# Editing a nanobody against a RelE/ParE family toxin

A tyrosine sits beside a phenylalanine on one helix of the target, a type II toxin-antitoxin system RelE/ParE family toxin from Acidobacteriota. The site around it includes charged and nonpolar helical residues and a short strand. The binder is a 121-residue nanobody. All structures and binding outcomes here are computed, not measured.

Target sequence: MKRFAVEFTEKAIADLDASFEWGCEFWGAEQAAKWYFEMRDRIMEQLILAPLACPLAPQQDLYAAETRVLVIGRYNVLFHVHGKLVSILHIRGPFRER

Starting nanobody: QVQLQESGGGLVQAGGSLRLSCAASGRTFSIFEMGWFRQAPGTEREFVAAIILRVGYPYYADSVKGRFTISIDKAKNTVYLQMNSLKPEDTAVYYCAANVLRGSIRGWQYWGQGTQVTVSS

This is the structural model for those sequences.
């Protein structure tokens, strides 16, 4: 069984935190927490087992390295794969102006 | 990687209170949430309470909601479980656990040694 190590960068953690805070304001804390758990669980499930099954993000010249995307609902999770390490760079939702 | 050290267990009469502490050390920046589980003899380990560390959001099992409060001191990397209105049914070994934002497995990855809580009638 091949497994990848998944790591959130500081920027990805900041994106999660910002989206959670937005969700608390507009959805309420309970729904924001459900979103946060679902995001974490879906990201880890897919990217531990099959990160290379995710397609390349459009506009590769915008990124420092080859960047893939995992789509979860209205959110785009942007990440790199290097060896057996997945580094999550951004988590961009429909309300990304933060 | 992450080490967890529990304290605060003991013997208390029903209706009393105890405060459990769990200090985290090591690569603590990677911790997504910390929480408490408990296990009474002859039962499976059950969830009690947890907190999402970076945003301070707590959540609880139904059996303890309203009686227990989880909190965080980020400066000390320490999570507290304030247990009020204790019942004999709360008697168990309480385990601190951590879920990290890194790894090749899902779920609660790091565990403390456990601390005994005994609630007498």
């Amino acid at each position: 069984m091949k497994r990848f190590a998944v790591e959130f960068t500081e920027k990805a953690i900041a994106d999660l935190d910002a989206s959670f805070e937005w969700g608390c304001e507009f959805w309420g804390a309970e729904q924001a927490a459900k979103w946060y758990f679902e995001m974490r669980d879906r990201i880890m499930e897919q990217l531990i087992l099959a990160p290379l099954a995710c397609p390349l993000a459009p506009q590769q010249d915008l990124y420092a390295a080859e960047t893939r995307v995992l789509v979860i609902g209205r959110y785009n999770v942007l990440f790199h794969v290097h060896g057996k390490l997945v580094s999550i760079l951004h988590i961009r939702g429909p309300f990304r102006e933060r | 990687q992450v080490q967890l050290q529990e304290s605060g267990g003991g013997l208390v009469q029903a209706g009393g209170s105890l405060r459990l502490s769990c200090a985290a050390s090591g690569r603590t920046f990677s911790i997504f949430e910390m929480g408490w589980f408990r296990q009474a003899p002859g039962t499976e380990r059950e969830f009690v309470a947890a907190i999402i560390l970076r945003v301070g959001y707590p959540y609880y099992a139904d059996s303890v909601k309203g009686r227990f409060t989880i909190s965080i001191d980020k400066a000390k990397n320490t999570v507290y479980l304030q247990m009020n209105s204790l019942k004999p049914e709360d008697t168990a070994v309480y385990y601190c656990a951590a879920n990290v934002l890194r790894g090749s497995i899902r779920g609660w990855q790091y565990w403390g040694q456990g601390t005994q809580v005994t609630v007498s009638s």

Numbering runs sequentially along each chain, without an antibody scheme. Each step edits the working design, meaning the best nanobody so far.

## Step 1: Tyrosine in place of Arg54

Arg54, in the binder's CDR2 loop, lies against target Ile13 and forms a salt bridge with target Asp17. Is tyrosine here a cause for concern?

Result: Yes, binding is predicted to worsen, and no reliable pose emerges. Tyrosine lacks the charge to pair with Asp17, a likely reason. Arg54 stays.

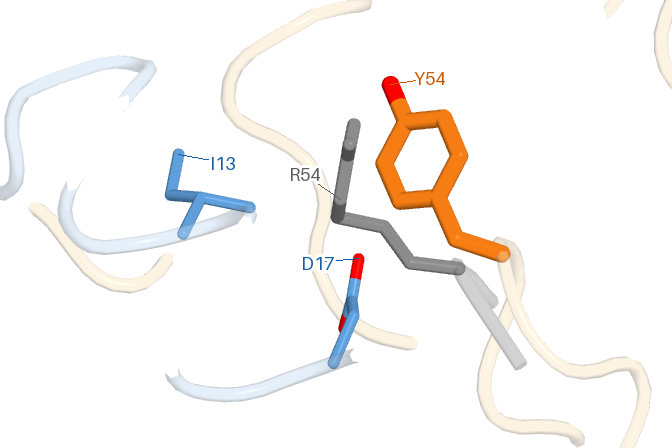
Tyrosine in place of Arg54, with the old side chain gray, the new one orange, and target Ile13 and Asp17 blue. In every panel, a dashed line is a polar contact in that particular model; the text follows the consensus of the predictions, so the two can differ.

## Step 2: Glutamate in place of Val55

Val55 in CDR2 rests on target Phe20. Is glutamate an improvement or a regression?

Result: A predicted regression, so valine remains. The complex cannot be modelled with confidence, perhaps because a negative charge suits neither the aromatic ring nor the target's nearby Asp17.

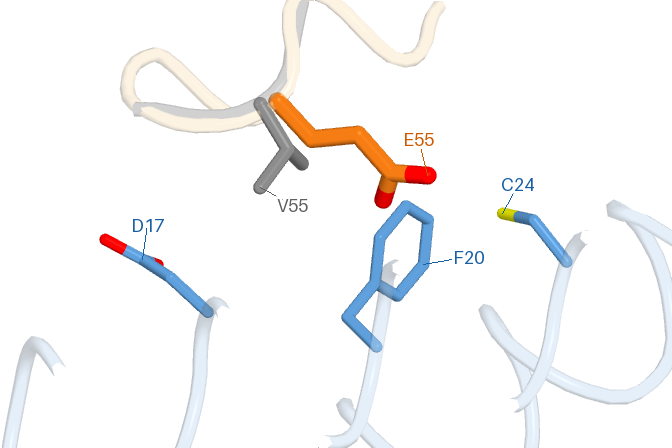
Glutamate in place of Val55, laid onto the earlier pose, with target Asp17, Phe20 and Cys24.

## Step 3: Aspartate in place of Leu101

Leu101 in CDR3 touches target Phe8 and Ile13, and its backbone hydrogen-bonds to that of Phe8. Does binding survive aspartate intact?

Result: No, it is expected to weaken, and the binder's placement becomes uncertain. Burying a charge against nonpolar side chains is probably costly. Leucine is kept.

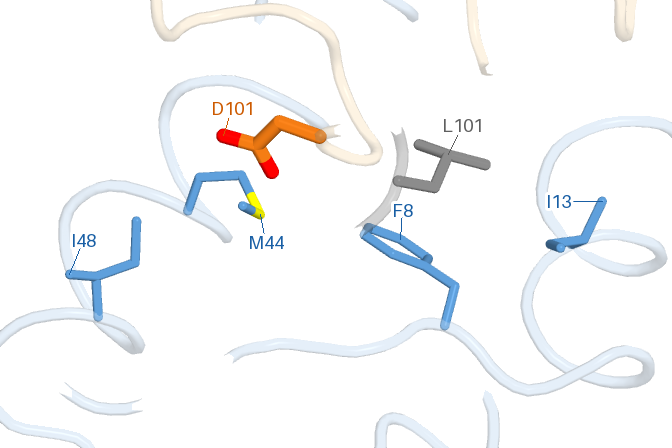
Aspartate in place of Leu101, laid onto the earlier pose, with target Phe8, Ile13, Met44 and Ile48.

## Step 4: Lysine in place of Arg54

Binder Arg54 contacts target Ile13 and Asp17. Suppose lysine took over: would that be an upgrade?

Result: No, a predicted downgrade, without a dependable pose. Positive charge alone seems insufficient: arginine's reach and flat, hydrogen-bonding tip may offer what neither lysine nor tyrosine can. Arginine stays.

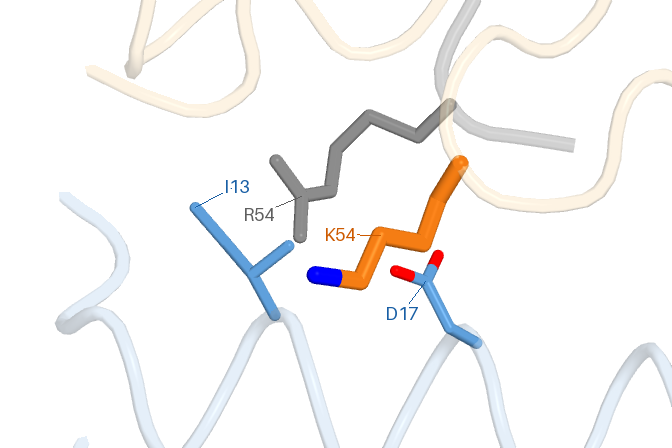
Lysine in place of Arg54, beside target Ile13 and Asp17.

## Step 5: Arginine in place of Gly103

Gly103 in CDR3 makes a backbone-to-backbone hydrogen bond with Val6 on the target's strand. Should arginine here worry us?

Result: Yes, computed binding declines, and the edit is dropped. No convincing arrangement appears, possibly because a large side chain holds the backbones apart.

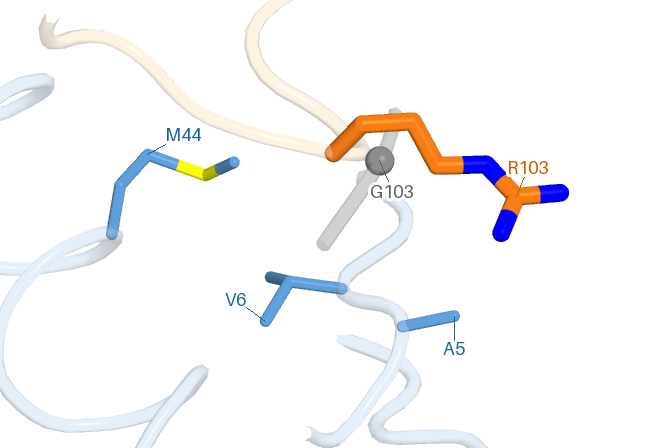
Arginine in place of Gly103, laid onto the earlier pose, with target Ala5, Val6 and Met44.

## Step 6: Serine in place of Arg102

Arg102 in CDR3 lies against target Glu7 and forms a salt bridge with it. Is serine an improvement or a regression?

Result: A predicted improvement, and Ser102 joins the working design. Serine only grazes target Val6, Glu7 and Met44, and binder Leu101 loses its backbone hydrogen bond to target Phe8. These contacts do not explain the gain.

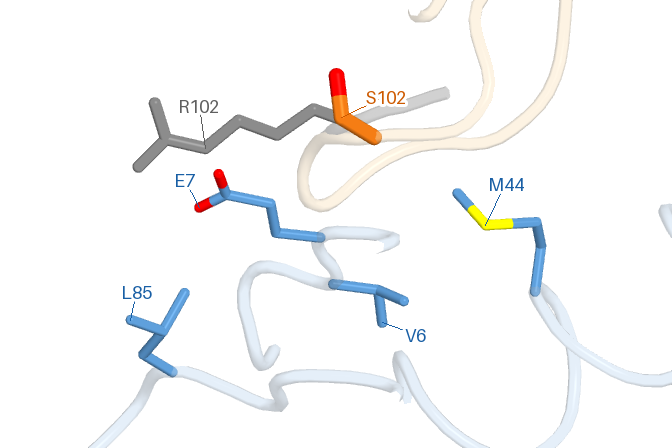
Serine in place of Arg102, with target Val6, Glu7, Met44 and Leu85.

## Step 7: Leucine in place of Ser102

Binder Ser102 lightly brushes target Val6, Glu7 and Met44. Does binding hold up with leucine?

Result: No, modelled binding weakens and the pose becomes doubtful, so serine stays. Size alone is an unlikely cause, since arginine could dock; leucine's branched, nonpolar shape may fit poorly beside Glu7.

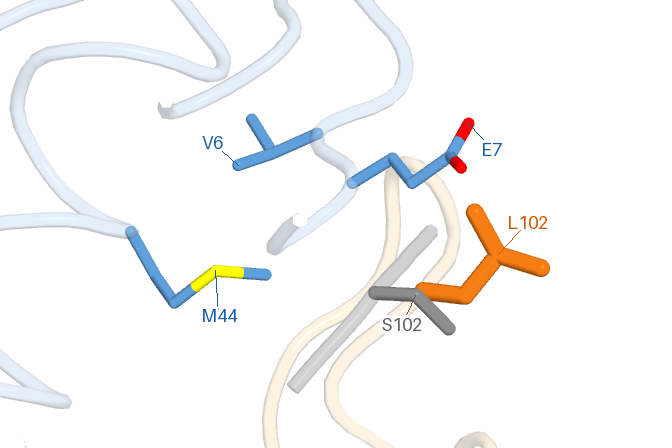
Leucine in place of Ser102, with target Val6, Glu7 and Met44.

## Step 8: Tyrosine in place of Arg27

In the working design, Arg27 of CDR1 forms a salt bridge with target Glu7. Would swapping in tyrosine be an upgrade?

Result: No, the prediction is more of a wash. Tyrosine makes no lasting target contact, suggesting that this salt bridge adds little. Arg27 is retained.

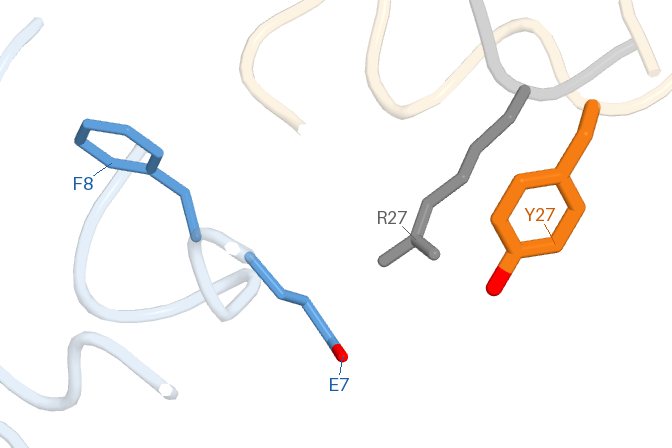
Tyrosine in place of Arg27, near target Glu7 and Phe8.

## Step 9: Asparagine in place of Gly103

Binder Gly103 hydrogen-bonds to the backbone of target Val6. Is there reason to worry about asparagine?

Result: Yes, binding is predicted to suffer, with no trustworthy pose. Since arginine also fared badly, this position probably needs glycine's tiny size or backbone freedom. Glycine stays.

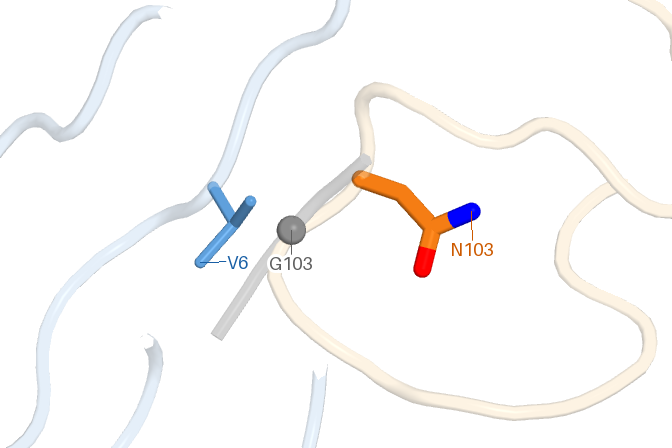
Asparagine in place of Gly103, beside target Val6.

## Step 10: Leucine in place of Arg106

Arg106 in CDR3 lies across target Met44 and Glu45. Is leucine an improvement or a regression?

Result: Neither; predicted binding is on par, and arginine remains. Leucine touches the same pair, while binder Phe32 loses contact with target Arg40. Packing here may matter more than charge.

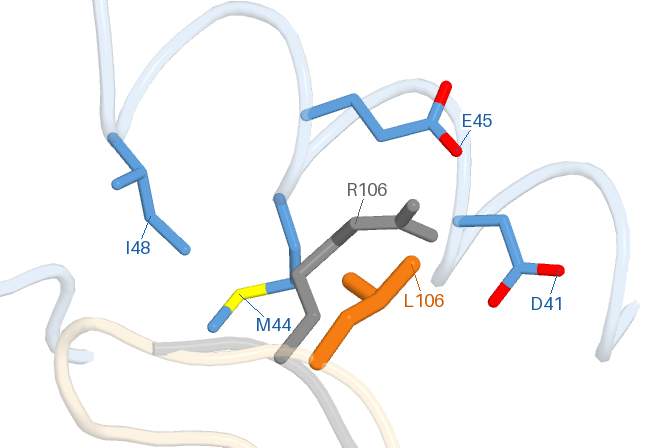
Leucine in place of Arg106, with target Asp41, Met44, Glu45 and Ile48.

## Step 11: Leucine in place of Ile52

Ile52 in CDR2 sits against the target's aromatic pair, Tyr36 and Phe37. Does binding survive leucine intact?

Result: Yes, and it is predicted to improve greatly. Leu52 is carried forward. It touches the same rings, while binder Val55 gains contact with target Tyr36, and binder Arg106 with target Ile48. Leucine branches one carbon farther from the backbone than isoleucine, which may let the nanobody settle more snugly along this helix.

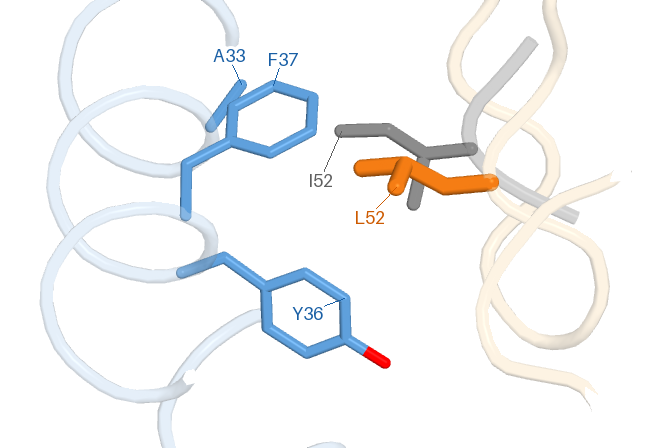
Leucine in place of Ile52, with target Ala33, Tyr36 and Phe37.

## Step 12: Leucine in place of Ser30

Ser30 in CDR1 has no consistent contact with the target. Suppose it became leucine: would that be an upgrade?

Result: Yes, a predicted upgrade, and Leu30 enters the working design. Both it and binder Ser102 now press against target Glu7, though binder Arg106 lets go of target Ile48. The longer side chain probably helps by covering the hydrocarbon part of Glu7.

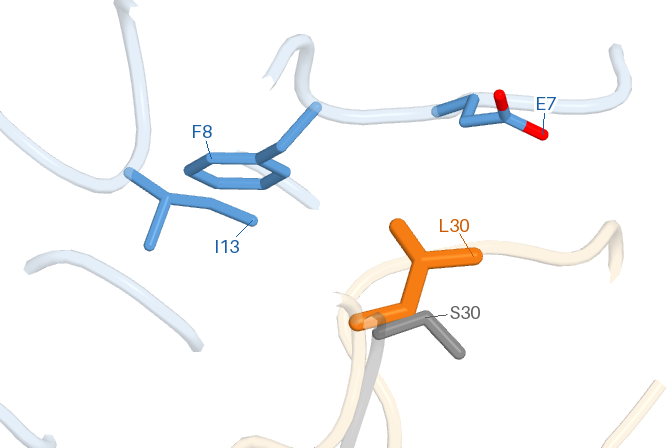
Leucine in place of Ser30, with target Glu7, Phe8 and Ile13.

## Step 13: Serine in place of Phe29

Phe29 in CDR1 leans on target Glu10 and Ile13. Should serine here concern us?

Result: Yes, binding is expected to worsen, so phenylalanine stays. Serine scarcely reaches Ile13, binder Leu30 leaves target Glu7, and binder Arg106 loses a salt bridge to target Glu45. The ring likely both covers Ile13 and steadies CDR1.

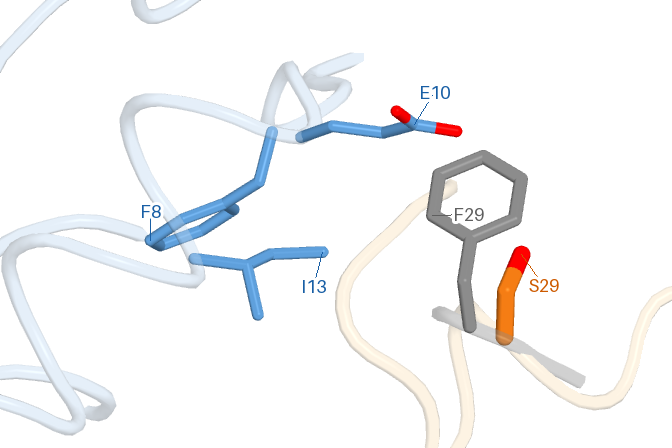
Serine in place of Phe29, with target Phe8, Glu10 and Ile13.

## Step 14: Threonine in place of Ile105

Ile105 in CDR3 just skims target Arg3 and Ile48. Is threonine an improvement or a regression?

Result: Neither; computed binding is about equal, and isoleucine is kept. Threonine grazes only Ile48, and the salt bridge from binder Arg106 to target Glu45 disappears at little apparent cost. Position 105 seems peripheral.

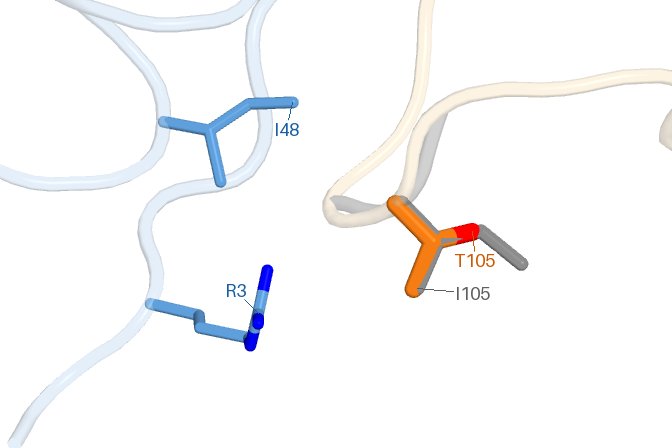
Threonine in place of Ile105, near target Arg3 and Ile48.

## Step 15: Leucine in place of Val55

Binder Val55 now touches target Phe20 and Tyr36. Does binding stay intact with leucine?

Result: No, it is predicted to weaken, and valine stays. Leucine keeps both contacts and adds target Asp17, while binder Arg106 loses its salt bridge to target Glu45. Like glutamate, leucine may be too long here, crowding the aspartate that binder Arg54 engages.

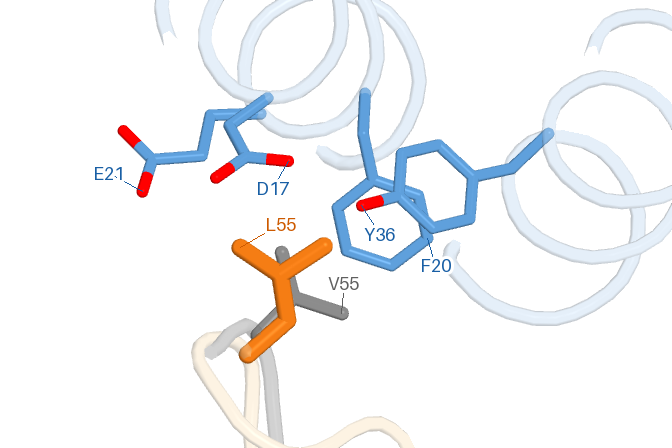
Leucine in place of Val55, with target Asp17, Phe20, Glu21 and Tyr36.

## Step 16: Tyrosine in place of Phe29

Binder Phe29 rests against target Glu10 and Ile13. Would tyrosine be an upgrade?

Result: No, a predicted wash, so phenylalanine remains. Tyrosine keeps both contacts, suggesting that the ring does the work and the hydroxyl adds little.

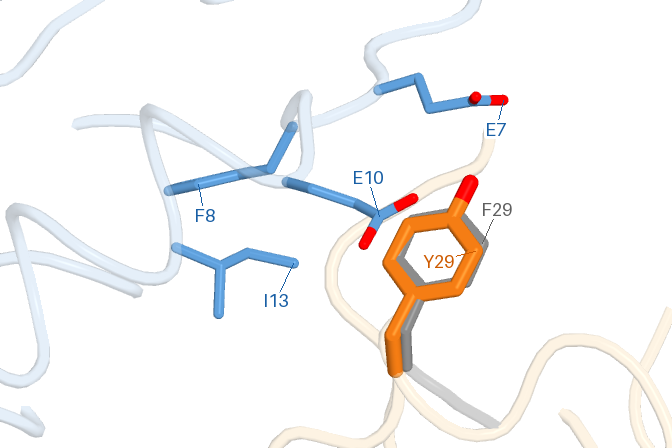
Tyrosine in place of Phe29, with target Glu7, Phe8, Glu10 and Ile13.

## The final design

The best design carries leucine in place of Ser30, leucine in place of Ile52 and serine in place of Arg102. It is predicted to bind far better than the start. Its interface is modelled confidently and again includes the backbone hydrogen bond from binder Leu101 to target Phe8.

Final sequence: QVQLQESGGGLVQAGGSLRLSCAASGRTFLIFEMGWFRQAPGTEREFVAAILLRVGYPYYADSVKGRFTISIDKAKNTVYLQMNSLKPEDTAVYYCAANVLSGSIRGWQYWGQGTQVTVSS

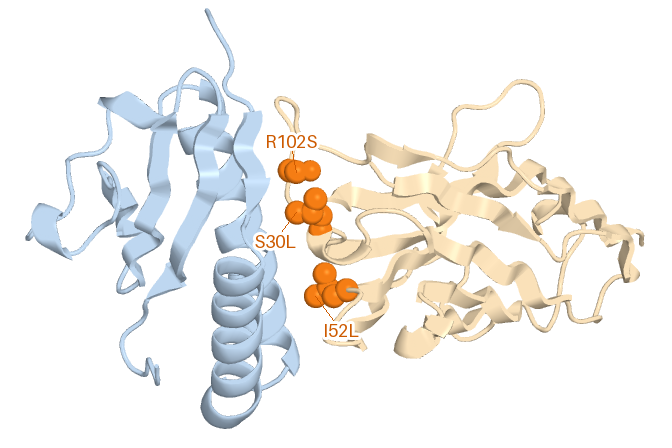
The whole final complex, target pale blue and binder pale orange, with the changed side chains Leu30, Leu52 and Ser102 as orange spheres.

## What does this target want from a binder?

On the target's helices, the predictions favor closely fitted side chains: leucine at binder position 52 against Tyr36 and Phe37, compact valine at 55 against Phe20 and Tyr36, an aromatic ring at 29 over Glu10 and Ile13, and arginine at 54 paired with Asp17. Binder Phe32, Glu33, Tyr57 and Tyr59 also make contacts but are untested.

Along the target's strand, they favor backbone pairing through binder Leu101 and Gly103, with small serine at 102 and leucine at 30 beside target Glu7. Binder positions 27, 105 and 106 each tolerate the one substitution tried.

The predictions argue against negative charge at binder positions 55 and 101, leucine at 55 or 102, losing the ring at 29, adding a side chain at 103, and replacing Arg54, even with lysine.